# Fitting a nanobody to an archaeal DUF3368 domain

The site on the DUF3368 domain-containing protein of a Thermoprotei archaeon posed a mixed chemical problem. Nonpolar side chains lay among charged residues and exposed backbone, so a binder had to cover greasy surface without leaving polar groups unpaired. All structures and outcomes described here were computational predictions, untested by experiment.

Target sequence: MQKLNASFDSTPLIYFAKARKIEILLNLFNPIIDREVYREAVERGISKGFRDALLIRDIVKSGNIRIIDVKIDVSKYLKIYRIGRGEISTIFLVKRGDADLAIIDDSYARNIAKKWG

Starting nanobody: EVQLVESGGGLVRAGGSLRLSCAASLRPDTRSLYLMGWFRQDPGKEREFVAAIRLGDGRPSYPDSVKGRFTISKDNARNAVYLQMNNLKPEDTAVYYCAVIAVIPSPGSRFPYWGQGTQVTVSS

Computed backbone of the complex, before any changes:
């Protein structure tokens, strides 16, 4: 059964994990994240002892969240738009057609997303 | 709080057409921050994605099961989206739910916001 592909930034992904709403999310969407979002939400979270990071890690290991490495140099976009690497990569997944929508938590990043369409 | 009003369901013979409507209480200046769409559900089953449209650029998405038969569109003046369903088949019988999905979700907000549903029944 084909679901919407949704690209998630780390902040909303962490929110759903903390709120124990990941299963609802998985029932409605195919979540996709960039490697940088994984580093921030999982690797950094585990290093700080956050339990939601362990949950997200396990969901990724089970194949229920797919990691797609954007593999482009976003450094020029980081300076122009003054947002994080994970936010740019999340929006690029929509622009490339890997995802149908981007779920983000930065009003500056959403203005960029509106411009890129 | 986003409010949704669905309409247009009914009984139709196989091969026929229906048009569903969903009006949403979205502000014009923030409308582009939403995706709207349609899901359908048989009793006892999970909701199935049917169609979605990004309100910012009007880009639609469809699963293969309805592609070519269903068309989603938006009408900014009426604050509404429509689902044109052509060449309906008995397997399209379901309760159809409108959904509004925020691109930037807030703590405490619903994700998605759901309508109450409208019945579509396709007879052989």
């Amino acid at each position: 059964m084909q679901k919407l592909n949704a690209s998630f930034d780390s902040t909303p992904l962490i929110y759903f994990a903390k709120a124990r709403k990941i299963e609802i999310l998985l029932n409605l969407f195919n979540p996709i994240i960039d490697r940088e979002v994984y580093r921030e939400a999982v690797e950094r979270g585990i290093s700080k002892g956050f339990r939601d990071a362990l949950l997200i890690r396990d969901i990724v290991k089970s194949g229920n969240i797919r990691i797609i490495d954007v593999k482009i140099d976003v450094s020029k976009y980081l300076k122009i738009y003054r947002i994080g690497r994970g936010e740019i990569s999340t929006i690029f997944l929509v622009k490339r057609g890997d995802a149908d929508l981007a779920i983000i938590d930065d009003s500056y990043a959403r203005n960029i997303a509106k411009k890129w369409g | 709080e986003v409010q949704l009003v669905e309409s247009g369901g009914g009984l139709v013979r196989a091969g026929g057409s229906l048009r569903l409507s969903c009006a949403a209480s979205l502000r014009p200046d923030t409308r582009s921050l939403y995706l709207m769409g349609w899901f359908r559900q048989d009793p006892g089953k999970e909701r199935e994605f049917v169609a979605a449209i990004r309100l910012g650029d009007g880009r639609p998405s469809y699963p293969d099961s309805v592609k070519g038969r269903f068309t989603i569109s938006k009408d900014n003046a009426r604050n509404a989206v429509y689902l044109q369903m052509n060449n309906l088949k008995p397997e399209d019988t379901a309760v159809y739910y409108c959904a509004v999905i925020a691109v930037i979700p807030s703590p405490g907000s619903r994700f998605p916001y759901w309508g109450q549903g409208t019945q579509v029944t396709v007879s052989s």

Residues were numbered sequentially along each chain, without an antibody scheme. Every swap was made in the nanobody, and each variant was compared with the current lead, the best design up to that point.

## CDR3 and the target strand

Leu33Ser in CDR1 was paired with Ile104Lys in CDR3. Both original residues touched target Arg110, and the isoleucine also met the target's own Ile104. The pair was expected to reduce affinity sharply. No reliable pose emerged, so the loss of nonpolar contact was only a possible cause.

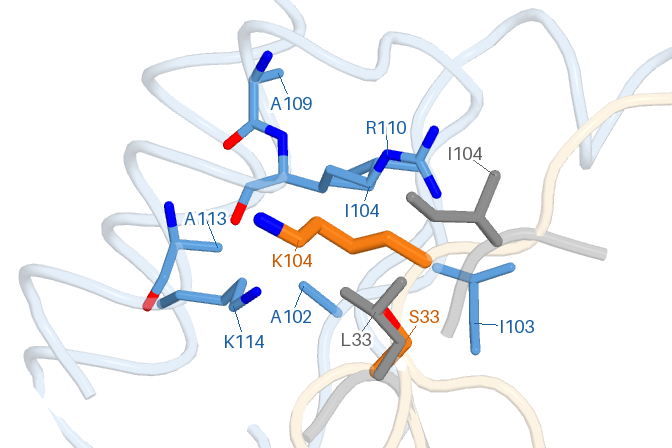
Leu33Ser and Ile104Lys overlaid on the earlier pose near target Ile104 and Arg110, with old side chains gray, new ones orange and target residues blue. Here and below, any dashes link polar atoms that lie close in one sampled model; the text counts only contacts that most of the models share.

Pro105Leu replaced a CDR3 proline that rested on target Ile103. This variant was expected to be a much stronger binder and became the current lead. The pose shifted, and Leu105 contacted target Leu101 and Ile103 while forming backbone hydrogen bonds with target Ala102 and Ile104. Leucine has the amide hydrogen that proline lacks, which probably allowed this strand pairing.

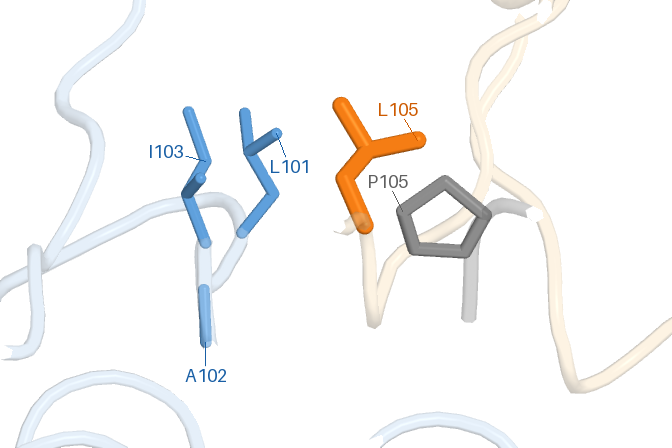
Pro105Leu beside target Leu101, Ala102 and Ile103, with the old binder overlaid on the new pose.

Ser106His altered the next residue, which hydrogen-bonded to target Asp106. Predicted affinity was essentially unchanged, and the swap was dropped. Histidine kept the bond and reached target Ala109, apparently to little net benefit.

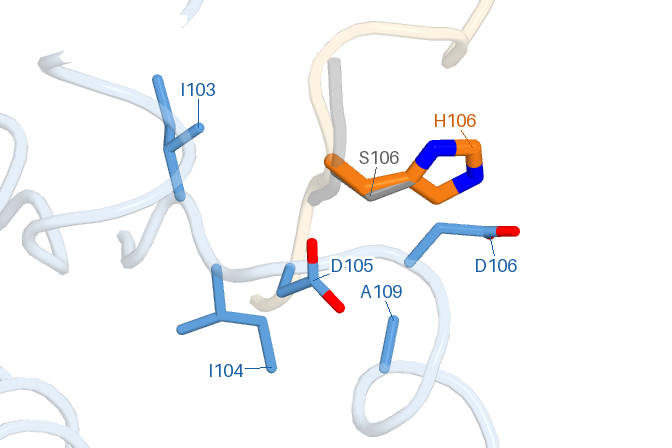
Ser106His near target Asp106 and Ala109.

## Target Asp100 and the adjoining strand

In CDR2, Ser61Ile replaced a serine hydrogen-bonded to target Asp100. The swap was expected to reduce affinity. Isoleucine lay against target Leu4 and Asp100, plausibly covering the carboxylate without offering it a polar partner.

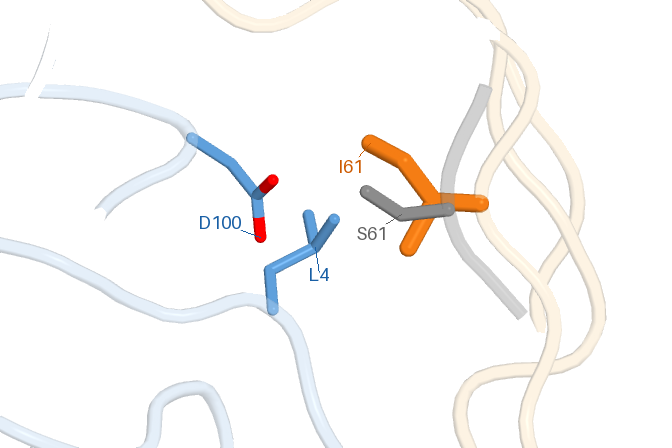
Ser61Ile beside target Leu4 and Asp100.

Val103Ser and Gly108Asn came together in CDR3, where the valine touched target Trp116 and paired with the backbone of target Ala102, and the glycine grazed target Asp106. A weaker binder was expected. Ser103 kept the backbone bond but lost the tryptophan, while Asn108 found no steady partner. Poorer nonpolar packing was a likely cause, although neither swap was tested alone.

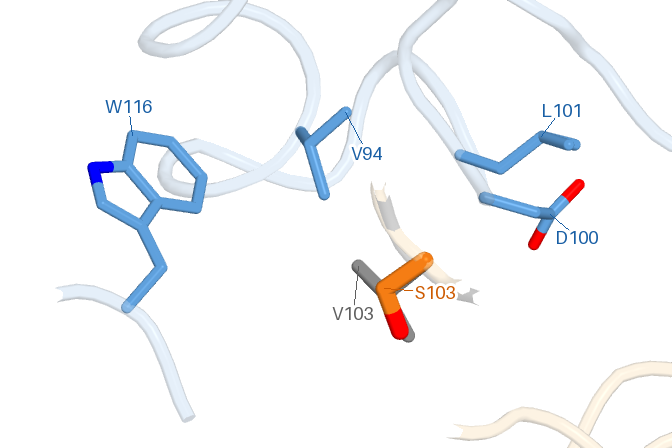
Val103Ser near target Leu101 and Trp116.

Leu105Arg changed the strand-paired residue lying on target Leu101 and Ile103. Affinity was expected to fall steeply. Arginine retained both contacts and both backbone bonds, so the penalty may have come from drawing a charge out of water onto a nonpolar surface.

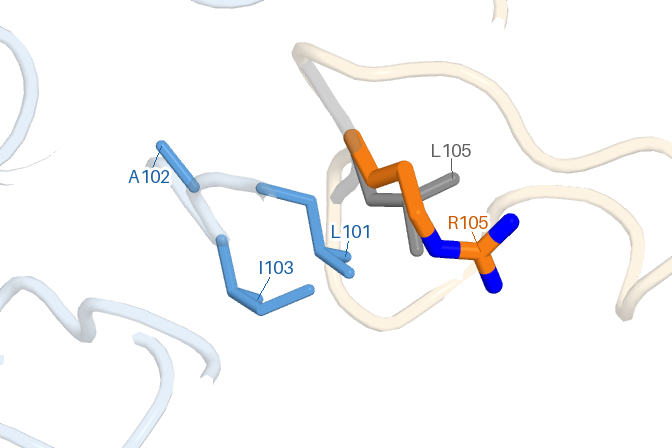
Leu105Arg against target Leu101, Ala102 and Ile103.

Leu35Gly removed a CDR1 side chain touching target Asp100 and Leu101, while Ser61Arg replaced the serine bonded to that aspartate. Together they were expected to reduce affinity. Arg61 formed a salt bridge with target Asp100 and bonded to the backbone of target Lys3, but Gly35 made no lasting contact. Losing the leucine may have outweighed the polar gains.

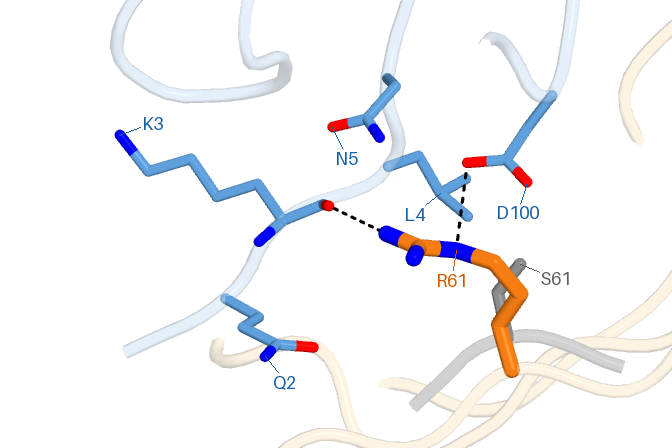
Ser61Arg near target Lys3 and Asp100.

Ala52Arg enlarged a CDR2 residue that only brushed target Leu4. The variant was expected to bind about as well as the current lead and was not kept. Arg52 leaned on that leucine and formed a salt bridge with target Asp100, but binder Ser61 lost its bond there, suggesting an even trade.

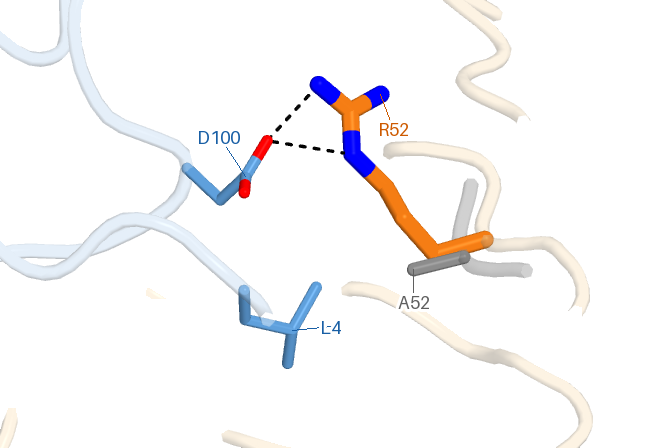
Ala52Arg beside target Leu4 and Asp100.

## The helices and loops flanking the strand

Ser32Thr and Gly108Lys altered residues in glancing contact with target Trp116 and Asp106, respectively. No appreciable change in affinity was expected, and neither was carried forward. The new side chains made no steady target contact, which probably explained the tolerance.

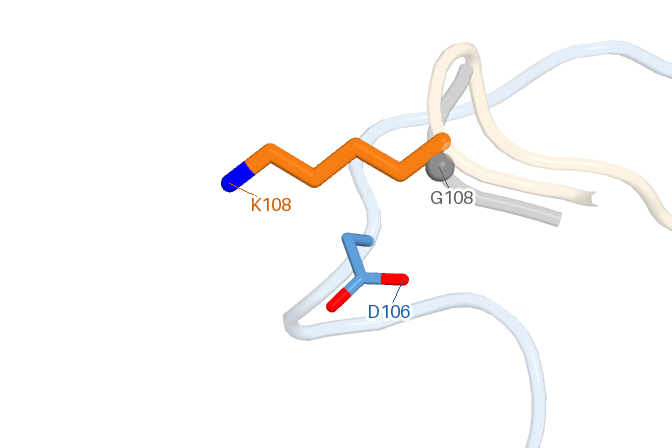
Gly108Lys near target Asp106.

Arg59Leu was combined with Ala102Tyr. The CDR2 arginine had bonded to the backbone of target Gly97, and the CDR3 alanine had skimmed target Leu101. This variant was expected to be a far weaker binder. Leu59 lost the bond, and Tyr102 only grazed target Leu101 and Ala113. Either the missing bond or poorly accommodated bulk could have been responsible.

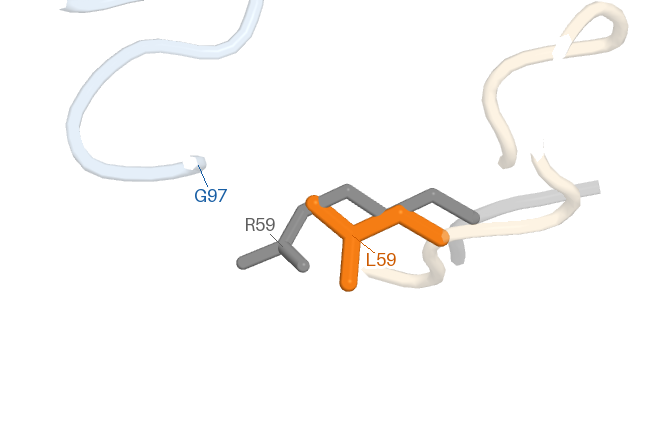
Arg59Leu near target Gly97.

Leu33Arg and Ser106Tyr replaced a leucine resting on target Ala113 and Trp116 and the serine bonded to target Asp106. The swaps were expected to enhance affinity, and both entered the current lead. Arg33 bonded to the backbone of target Ala113 and touched target Lys114, while Tyr106 lay against target Asp106 and Ala109. Arginine suits the free carbonyls at a helix end, a plausible benefit, though its share could not be separated from the tyrosine's.

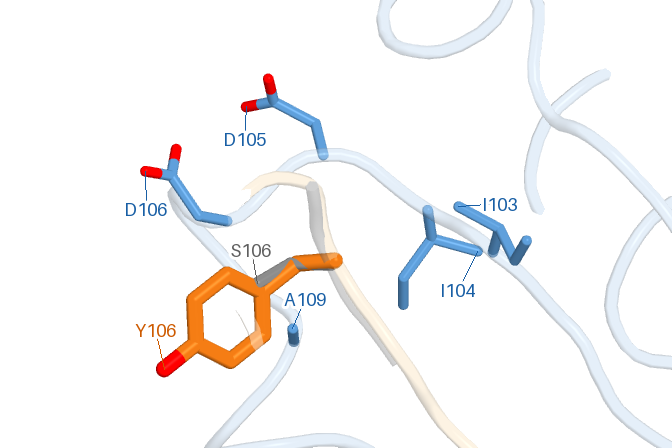
Ser106Tyr beside target Asp106 and Ala109.

Arg54Phe exchanged a CDR2 arginine that touched target Val94 and bonded to its backbone. Weaker binding was expected. The ring contacted target Val94 and Asp100 but could not donate a hydrogen bond, a loss that new bonds from binder Arg59 apparently failed to offset.

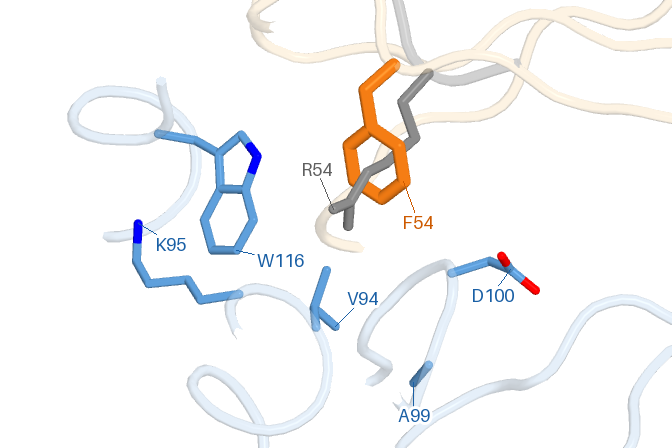
Arg54Phe near target Val94 and Asp100.

## The nonpolar surfaces around CDR3 and their rim

Ala102Pro and Pro112Ala changed CDR3 residues that lightly touched target Leu101 and Leu28, respectively. The result was expected to be a stronger binder and became the current lead. Pro102 remained marginal and Ala112 made no steady contact, but binder Phe111 gained target Leu28 and Phe29. The benefit may therefore have been indirect, arising from loop shape.

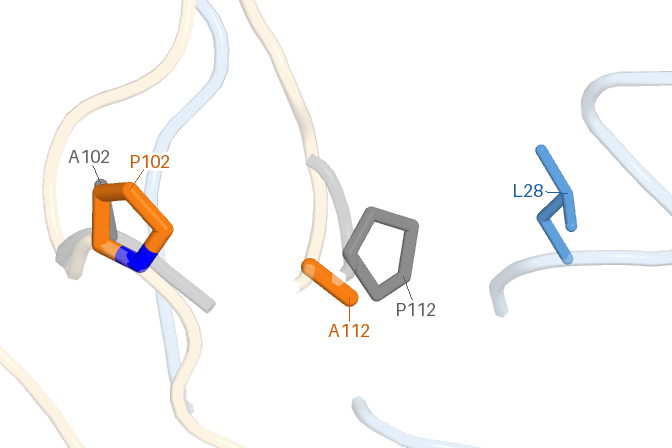
Ala102Pro and Pro112Ala, shown with target Leu28.

Ile104Phe accompanied Pro107Ala. The isoleucine had nestled among target Ile104, Ala109, Ile112, Ala113 and Trp116, and the proline against target Pro12, Tyr15 and Phe16. Affinity was expected to decline. Phe104 reached target Ile91 and Ala102 but left the two helical alanines, and Ala107 lost target Pro12, suggesting a poorer fit at one or both positions.

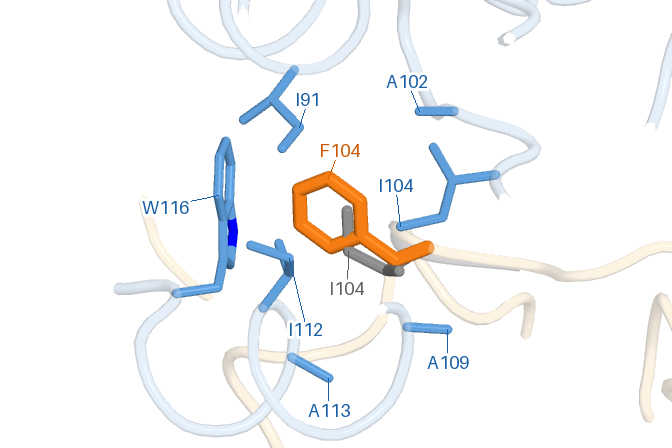
Ile104Phe among target Ile91, Ile104, Ile112 and Trp116.

Arg33Thr and Phe111Leu replaced the arginine bonded to target Ala113 and the ring spanning target Leu28, Phe29 and Ile103. They were expected to reduce affinity greatly. Thr33 had no stable contact, and Leu111 no longer reached target Ile103. Both smaller side chains may have fallen short.

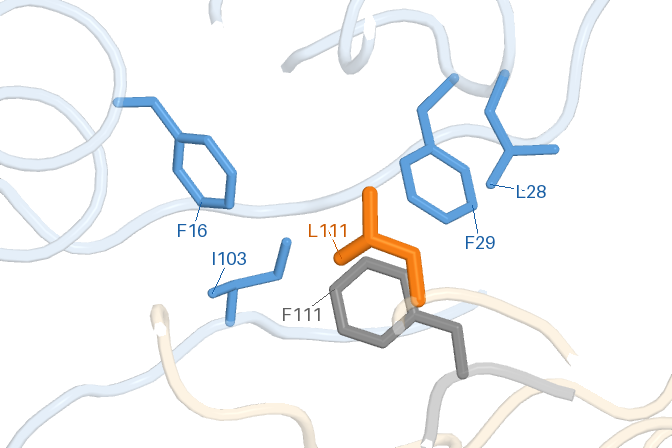
Phe111Leu near target Leu28, Phe29 and Ile103.

Leu105Gly and Phe111Asp changed two residues that shared target Ile103. A much weaker binder was expected. Gly105 kept its backbone bonds without the side-chain packing, Asp111 disengaged, and two CDR1 hydrogen bonds disappeared. Strand pairing seemed insufficient without nonpolar cover.

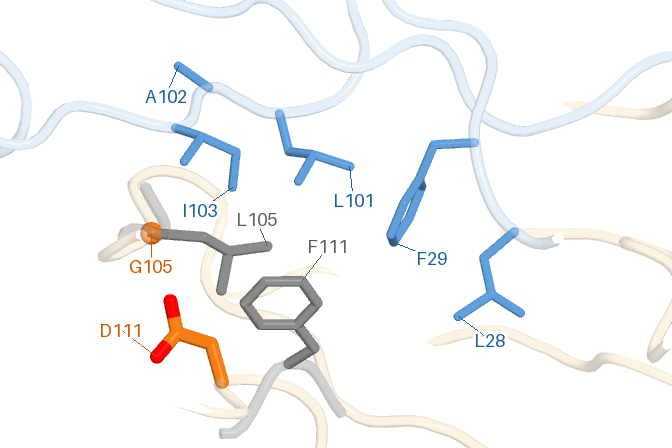
Leu105Gly and Phe111Asp near target Leu28, Phe29 and Ile103.

Ser32Tyr and Arg54Val replaced residues bonded to the backbone of target Trp116 and Val94, respectively. Predicted affinity dropped markedly. Tyr32 merely brushed target Trp116, as Val54 did target Asp100, and the two lost bonds offered a likely explanation.

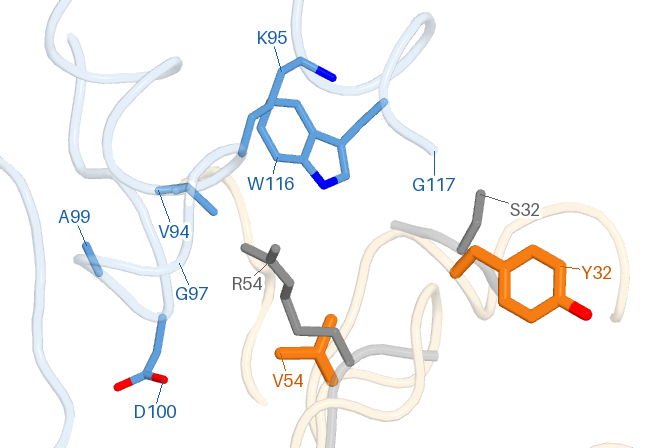
Ser32Tyr and Arg54Val near target Val94, Asp100 and Trp116.

## The interface as a whole

The best design carried Leu33Arg, Ala102Pro, Pro105Leu, Ser106Tyr and Pro112Ala. Its interface was modelled with confidence, and it was expected to be a far stronger binder than the starting nanobody.

Final sequence: EVQLVESGGGLVRAGGSLRLSCAASLRPDTRSRYLMGWFRQDPGKEREFVAAIRLGDGRPSYPDSVKGRFTISKDNARNAVYLQMNNLKPEDTAVYYCAVIPVILYPGSRFAYWGQGTQVTVSS

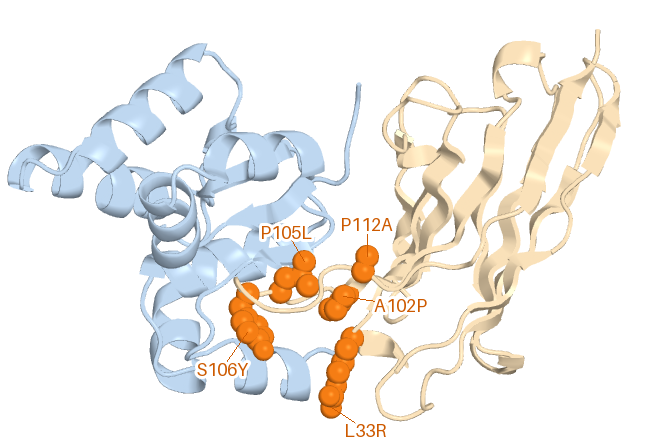
The final complex, with the target pale blue, the binder pale orange and side chains differing from the start as orange spheres.

The predictions favored a CDR3 that paired its backbone with target Ala102 and Ile104 and covered the surrounding surface with nonpolar side chains. Leucine at binder position 105 had the clearest support, while paired swaps pointed to binder Val103, Ile104, Pro107 and Phe111, and to Leu35 in CDR1. Around this core, the predictions favored hydrogen-bonding side chains at binder Arg54 and Ser61 and, less certainly, Ser32, Arg33 and Arg59. Binder positions 52, 106 and 108 appeared more tolerant. The changes to avoid were proline or arginine at binder position 105, smaller or charged residues in the nonpolar core, and greasy replacements for the polar contacts of CDR2.